# Side-chain swaps in a minibinder for a LuxR family regulator

The target is a LuxR family transcriptional regulator from an unclassified Streptomyces, and the sequence may cover only one domain.

Target sequence: MRREPSASTSGRLRGPLGIHDLTPRERQVLLLLGQAATNREISHSLGIAERTVKSHLTSVMGKLDVTTRTEAAIFSYVHHAALVHEEPDAAAS

Starting 66-residue minibinder: QKEELAKQAIKIILVQLKEEDDEDEEIKALISALRLIEEQFRENGLDEVFEKVKKEILERLKKKKQ

The predicted pose of the binder on its target:
């Protein structure tokens, strides 16, 4: 397999925009982090153990290439806030 | 709108810093988070929001640390 997407999608697997490469569960954890959720709150919201939340968090941090949960949370929030806020000089809007 | 964005970012930072596994990680997490917010907010035209976040985070941490 030539994996054309992997060669042309290197930006999707790097840095903050790597959130598109997260599993569905990892994305749910990341989104809740960006809403100021604690591990306990994430555990309750998703119906999973806190240790499972920590495991997902470790994977998320690795995929986003950050070293702290706080960085991951900020990436989640900034990315979401920027899209919701609509930059004036965005493509069409 | 920008005031609310800044307030939410501040809340996220303060909550997640307390959730870091290690007390030593709190300082490193703060520095890294502010650097990241600066870069991300600048790329999205939110420089003014970043300055508000930085200022308020530092003020609140001074109150908590002392």
């Amino acid at each position: 397999m030539r994996r054309e997407p992997s060669a042309s999608t290197s930006g999707r697997l790097r840095g903050p925009l790597g959130i598109h490469d997260l599993t569905p569960r990892e994305r749910q954890v990341l989104l809740l982090l960006g809403q100021a959720a604690t591990n306990r709150e994430i555990s309750h919201s998703l119906g999973i153990a806190e240790r499972t939340v920590k495991s997902h968090l470790t994977s998320v941090m690795g995929k986003l290439d950050v070293t702290t949960r706080t960085e991951a949370a900020i990436f989640s929030y900034v990315h979401h806030a920027a899209l919701v806020h609509e930059e004036p000089d965005a493509a069409a809007s | 709108q920008k005031e609310e964005l800044a307030k939410q970012a501040i809340k996220i930072i303060l909550v997640q810093l307390k959730e870091e596994d290690d007390e030593d990680e709190e300082i490193k997490a703060l520095i890294s988070a502010l650097r990241l917010i600066e870069e991300q907010f600048r790329e999205n035209g939110l420089d003014e929001v970043f300055e508000k976040v930085k200022k308020e985070i530092l003020e609140r941490l001074k109150k908590k640390k002392q």

All structures and binding effects here are computational predictions, and none comes from experiment.

## Trial 1: K11→Q and Q16→M

K11→Q with Q16→M in the binder is expected to leave affinity for the target about intact. Both positions lie in helix 1. K11 rests against target A36, while Q16 hydrogen-bonds to target R69 and the backbone of L33 and A37, with further contacts to T70 and A73. Methionine cannot reproduce that polar network, and neither new residue keeps a stable contact.

The binder adopts a different pose, so the level result says little about whether the original pose can spare Q16. The starting sequence remains the working design.

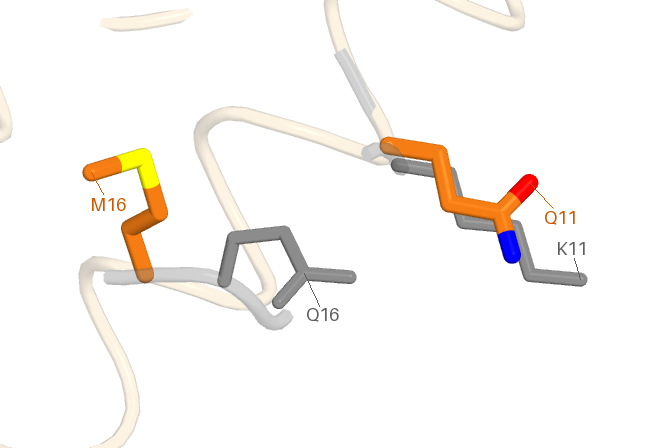
K11→Q and Q16→M, with the old binder laid onto the new pose, old side chains gray and new ones orange; target residues, blue in close-ups, are too distant to appear here. In every panel, a dashed line is a polar contact in that particular model; the text counts only contacts that most of the models share.

## Trial 2: E19→D and Q40→M

Predicted binding strength for the E19→D, Q40→M variant is far lower than for the working design. E19, in helix 1, lies against target T38 and R69, whereas the shorter aspartate only grazes R69. In helix 2, position 40 trades target V78 for I74.

The pose shifts, and although helix 1 makes some new contacts, binder L5, A9 and I12 all lose target Y77. That loss may explain the drop, but it cannot be assigned to either swap. Neither is kept.

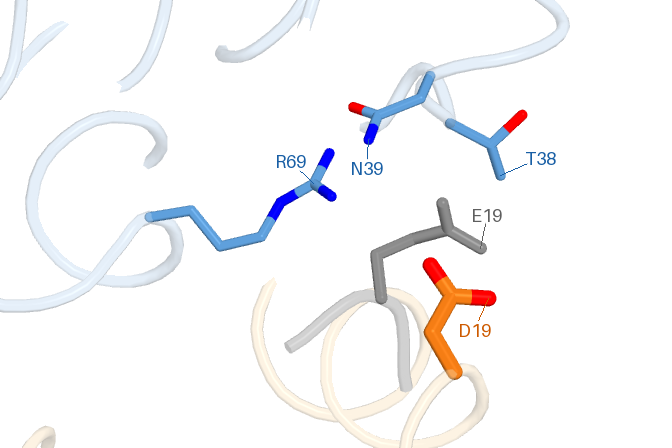
E19→D with target T38, N39 and R69.

## Trial 3: E20→M and E43→Q

The computed binding call for E20→M with E43→Q is a large loss. E20, in the loop after helix 1, lies against target R69 and hydrogen-bonds to the backbone of R69 and T70, as well as to T70 itself. E43, in helix 2, has no lasting contact with the target.

The variant cannot be placed reliably. A carboxylate is a good partner for backbone amides and methionine is not, so position 20 is the likelier cause, though it is not tested alone. Both swaps are dropped.

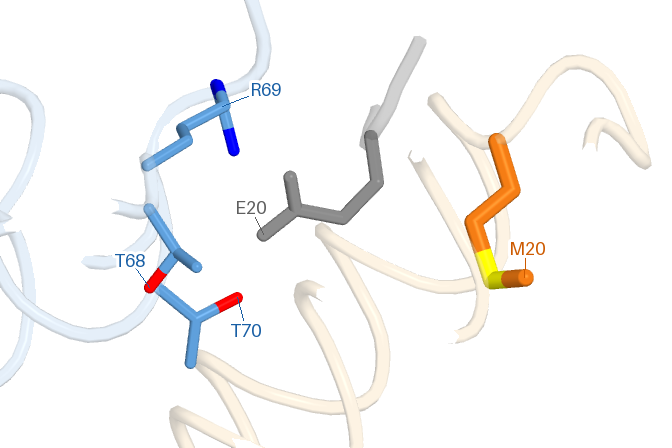
E20→M with target T68, R69 and T70.

## Trial 4: Q8→E

Q8→E in the binder is expected to leave affinity essentially unchanged. This helix 1 position leans on target Y77 with either side chain, although binder A9 loses its contact with that tyrosine. Glutamate and glutamine are nearly the same shape, which probably matters more to this contact than the added charge. The working design keeps Q8.

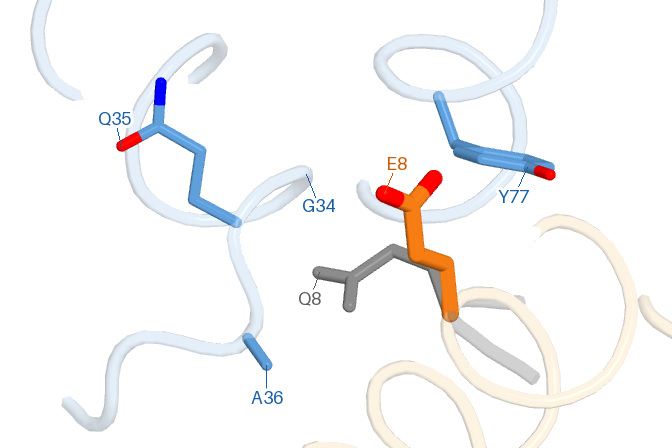
Q8→E with target G34, Q35, A36 and Y77.

## Trial 5: E19→Q and N44→K

Modelled binding strength for the E19→Q, N44→K variant seems level with the working design. Glutamine retains glutamate's reach and still lies against target T38 and R69, suggesting that the negative charge is dispensable. Position 44, in helix 2, makes no regular contact before or after. Elsewhere, binder S32 gains a hydrogen bond to target E71 and binder A9 loses target Y77. Neither swap is carried forward.

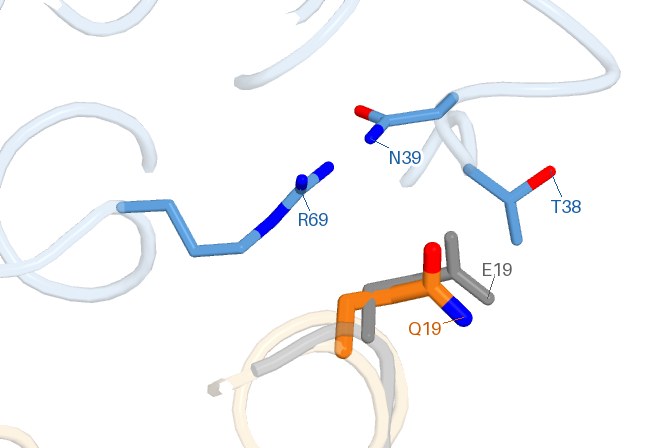
E19→Q with target T38, N39 and R69.

## Trial 6: E19→S and L36→F

The predicted call for E19→S with L36→F is a large loss of binding. Serine is probably too short to maintain E19's contacts with target T38 and R69. Binder L36, in helix 2, fits against target E71 and F75, where a rigid aromatic ring may be hard to accommodate. No reliable pose emerges, and either swap could be responsible. The working design stands.

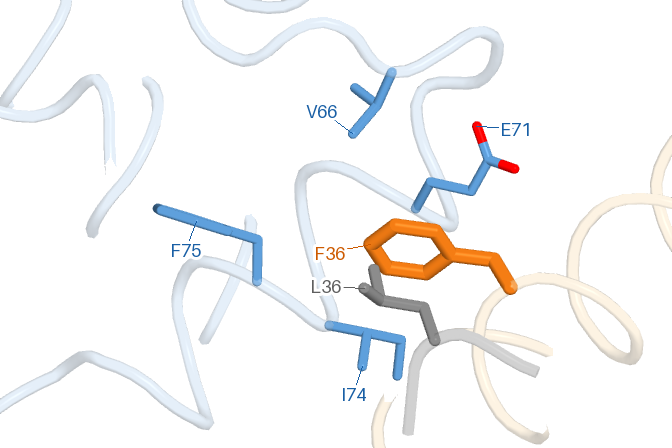
L36→F with target V66, E71, I74 and F75.

## Trial 7: S32→R

S32→R in the binder is expected to preserve affinity at about the same level. Position 32, in helix 2, touches target E71 before and after. Arginine beside glutamate might suggest a salt bridge, but the model shows only packing. Meanwhile, binder A9 loses target Y77 and binder Q16 loses a backbone hydrogen bond with target T70. The site appears to have room for a long side chain without rewarding it, and serine stays.

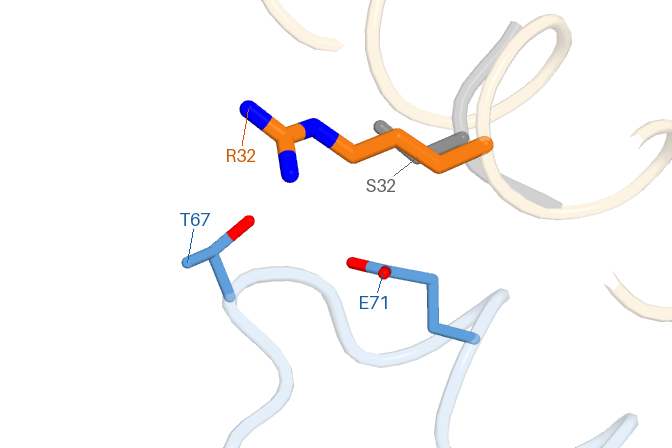
S32→R with target T67 and E71.

## Trial 8: Q16→F

Computed binding strength for the Q16→F variant is far below that of the working design. The glutamine sits among target L33, A37, R69, T70 and A73, where its amide can both donate and accept hydrogen bonds. Phenylalanine adds bulk without that ability, and the model finds no dependable placement.

The methionine variant in trial 1 also abandons the original pose, but finds a comparable alternative. Together, the trials suggest that this particular pose relies on glutamine, which is retained.

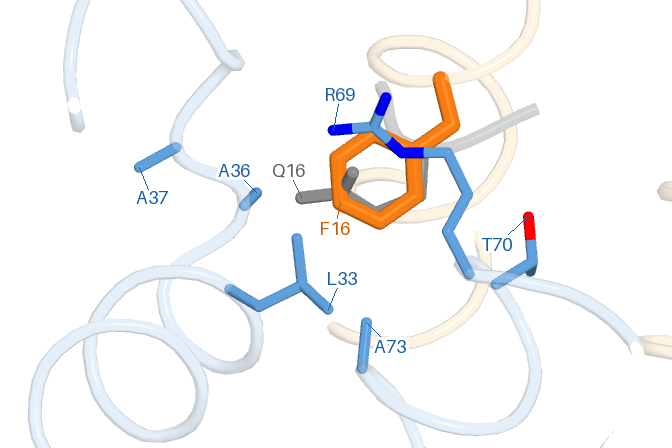
Q16→F with target L33, A36, A37, R69, T70 and A73.

## Trial 9: L46→K

The modelled binding call for L46→K is no real change. Position 46 lies in helix 3, and neither leucine nor lysine engages the target consistently. That probably explains why exchanging a hydrophobic side chain for a charged one matters so little. The swap is not adopted.

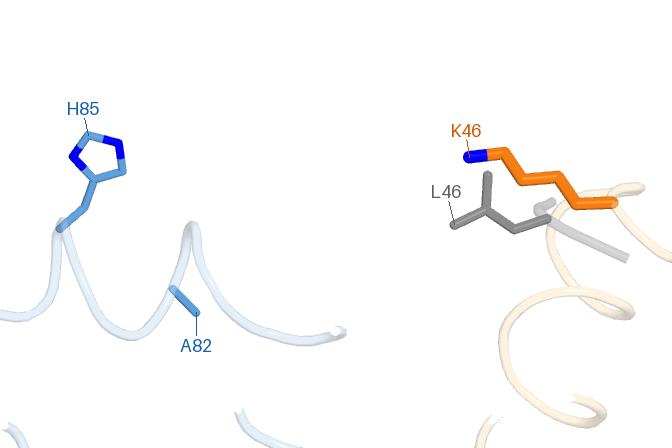
L46→K with target A82 and H85.

## Trial 10: I37→L

I37→L in the binder is expected to raise affinity for the target. In helix 2, the isoleucine contacts target I74, while leucine reaches both I74 and Y77. Other binder residues also gain: F41 meets target Y77, A33 meets target T70, and L17 forms a backbone hydrogen bond with T70.

Leucine has the same volume as isoleucine but branches farther from the backbone, which plausibly lets helix 2 settle better against this hydrophobic surface. I37→L enters the working design.

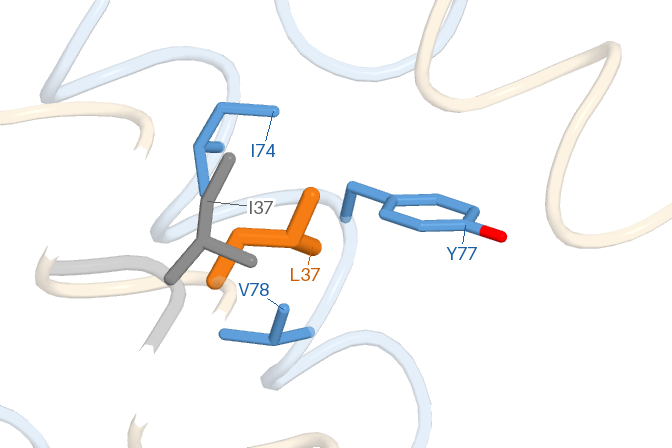
I37→L with target I74, Y77 and V78.

## Trial 11: E25→D

Predicted binding strength for the E25→D variant is about equal to that of the new working design. This helix 2 residue only brushes target T68 in either form. The swap preserves the charge and shortens a side chain that seems to contribute little. E25 stays.

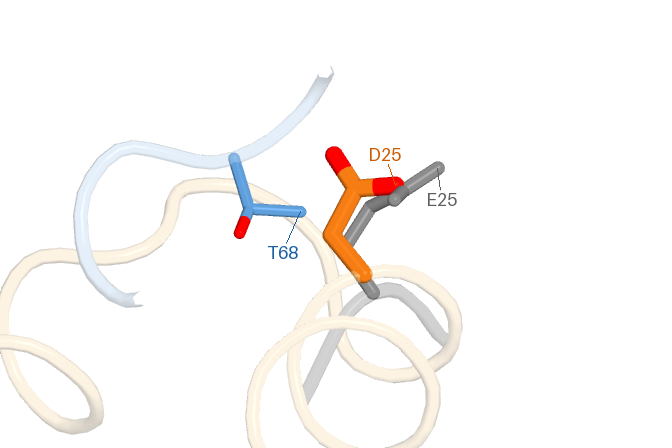
E25→D with target T68.

## Trial 12: Q40→D

The computed binding call for Q40→D is a gain. Both side chains sit against target V78 from helix 2, and the new contact appears elsewhere, between binder I13 and target T70. Aspartate is not an obvious partner for valine, and the local contacts do not explain the improvement. A small adjustment in how the binder sits is one possibility. Q40→D joins I37→L in the working design.

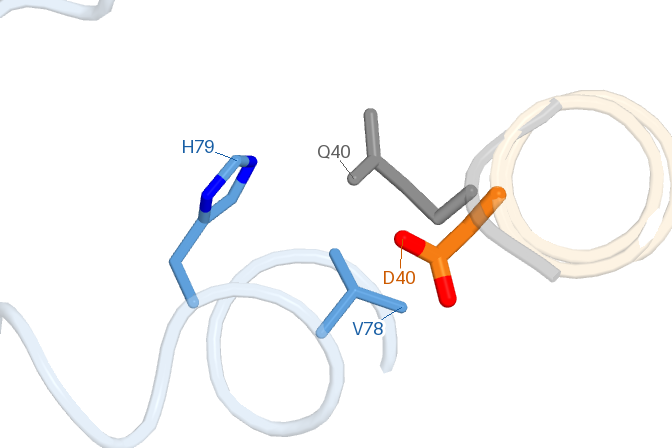
Q40→D with target V78 and H79.

## Trial 13: A33→L

A33→L in the binder is expected to lower affinity sharply. The alanine, in helix 2, lies against target T70, and with leucine there the binder has no convincing pose. The likely reason is crowding: where a methyl group already reaches the target, a larger side chain may push the surfaces apart. Alanine is retained.

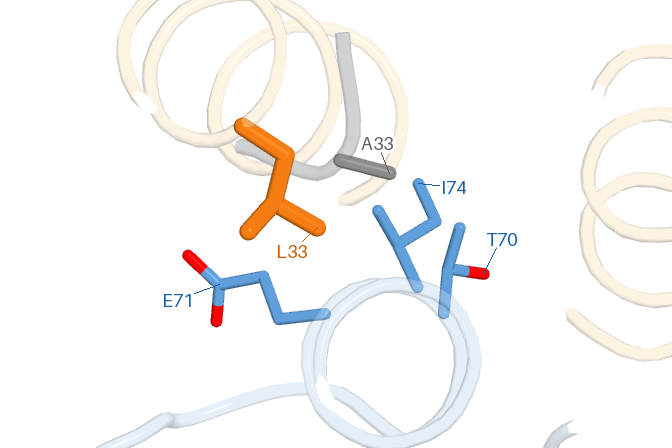
A33→L with target T70, E71 and I74.

## Trial 14: D40→R and F41→H

Modelled binding strength for the D40→R, F41→H variant falls far short of the working design. In helix 2, arginine keeps the contact with target V78 and adds a hydrogen bond to its backbone. Next door, F41 rests against target Y77, but the smaller, more polar histidine loses that contact.

Lost aromatic packing could be the cause, as could reversing the charge at position 40. Either way, the extra hydrogen bond does not compensate, and both swaps are discarded.

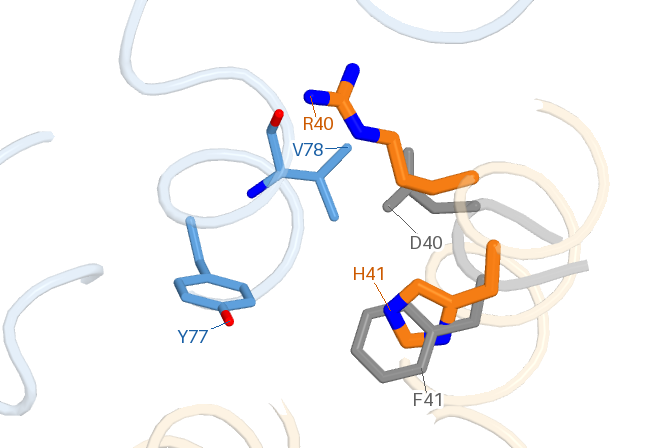
D40→R and F41→H with target Y77 and V78.

## Trial 15: E19→Q

The predicted binding call for E19→Q on its own is no appreciable change. Glutamine preserves the helix 1 contacts with target T38 and R69 and adds a hydrogen bond to the backbone of target N39. As in trial 5, length appears to matter more than charge. The poor results with aspartate and serine fit that reading, though each comes with a second swap. E19 remains.

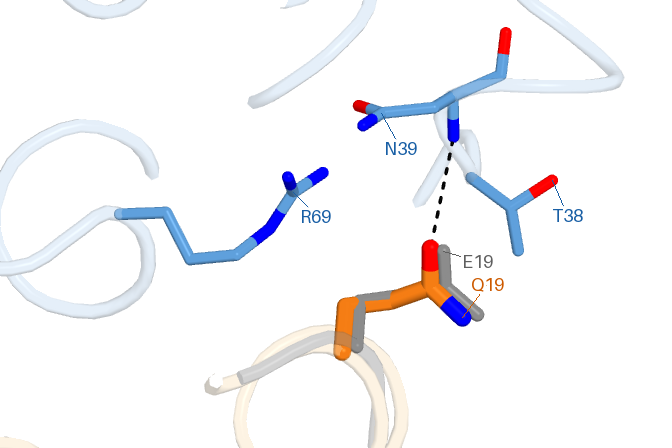
E19→Q with target T38, N39 and R69.

## Trial 16: Q1→S and Q8→R

Q1→S with Q8→R in the binder is expected to increase affinity. Position 1, at the binder's N-terminus, makes no sustained contact in either form. Position 8 stays against target Y77 from helix 1.

Arginine can lay its long chain and flat, charged tip along an aromatic ring, which might offer more than glutamine or glutamate. The contact partners are unchanged, however, and neither swap is isolated, so the gain belongs to the pair. Both enter the working design.

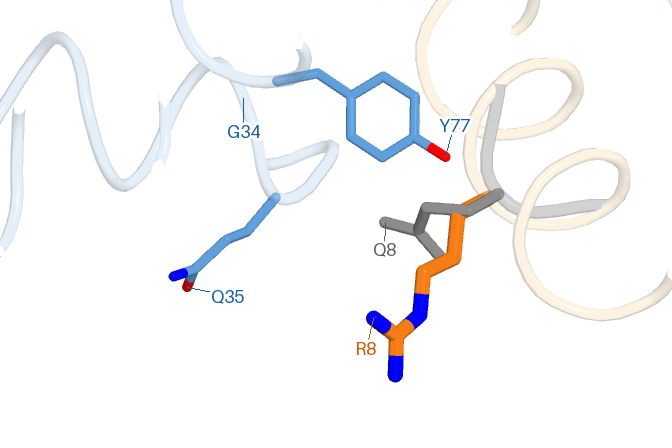
Q8→R with target G34, Q35 and Y77.

## Trial 17: I13→L

Computed binding strength for the I13→L variant is lower than for the working design. From helix 1, isoleucine touches target T70 and I74, while leucine keeps only I74. Branching close to the backbone probably helps fill the space beside T70. The same exchange is favorable at binder position 37, so the choice between these isomers depends on local shape. I13 stays.

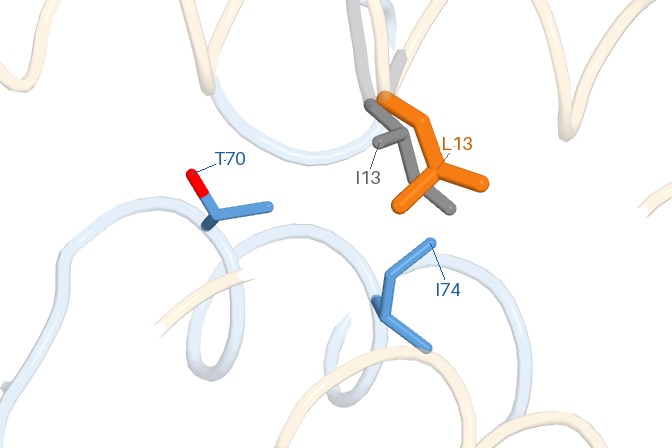
I13→L with target T70 and I74.

## Trial 18: A29→G and S32→R

The modelled binding call for A29→G with S32→R is little or no change. Both lie in helix 2. A29 rests on target T68, whereas glycine only skims T68, T70 and E71. S32, which in the working design hydrogen-bonds to target E71, gives way to an arginine that still touches E71 but bonds to target T67 instead. As in trial 7, arginine brings no evident benefit. Neither swap is kept.

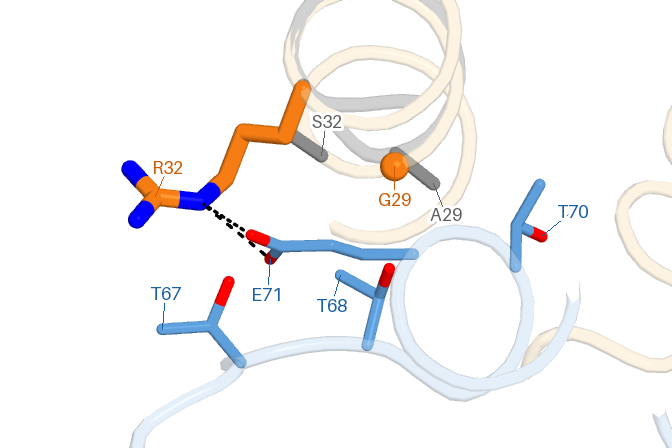
A29→G and S32→R with target T67, T68, T70 and E71.

## The final design

The best design overall comes from trial 16 and carries Q1→S, Q8→R, I37→L and Q40→D. It is predicted to bind far better than the starting sequence, and its interface is modelled with confidence.

Final sequence: SKEELAKRAIKIILVQLKEEDDEDEEIKALISALRLLEEDFRENGLDEVFEKVKKEILERLKKKKQ

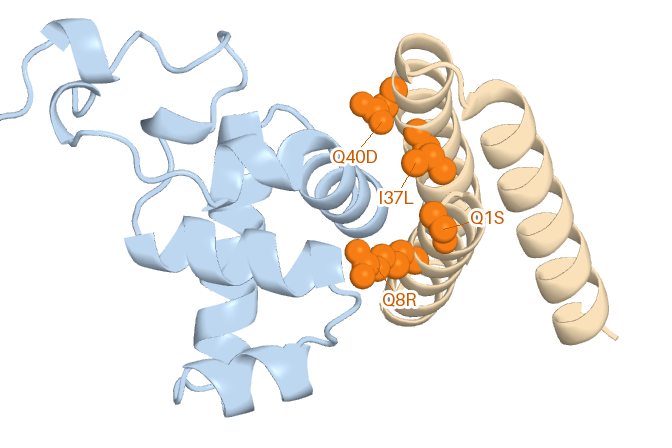
The final complex, with the target pale blue, the binder pale orange and the side chains that differ from the start as orange spheres.

## What this target wants from a binder

The predictions favor close hydrophobic packing on the target helix bearing T70, I74, F75, Y77 and V78. Binder I12, I13, L36, L37 and F41 supply much of it. Single swaps support isoleucine at 13, leucine at 37 and a small residue at 33, while the evidence for keeping L36 and F41 comes only from paired swaps.

Around target R69, T70 and the backbone of L33 and A37, the favored pose uses polar side chains: binder Q16 and E20. Binder position 19 appears to need the reach of glutamate or glutamine. Aspartate is favored at 40, as is arginine at 8 together with serine at 1, while positions 25, 29, 32, 44 and 46 tolerate the swaps tried.

The predictions argue against bulk at binder position 33, phenylalanine at 16 and leucine at 13. Less certainly, they also discourage removing the carboxylate at 20, shortening 19 or giving up contacts with target Y77.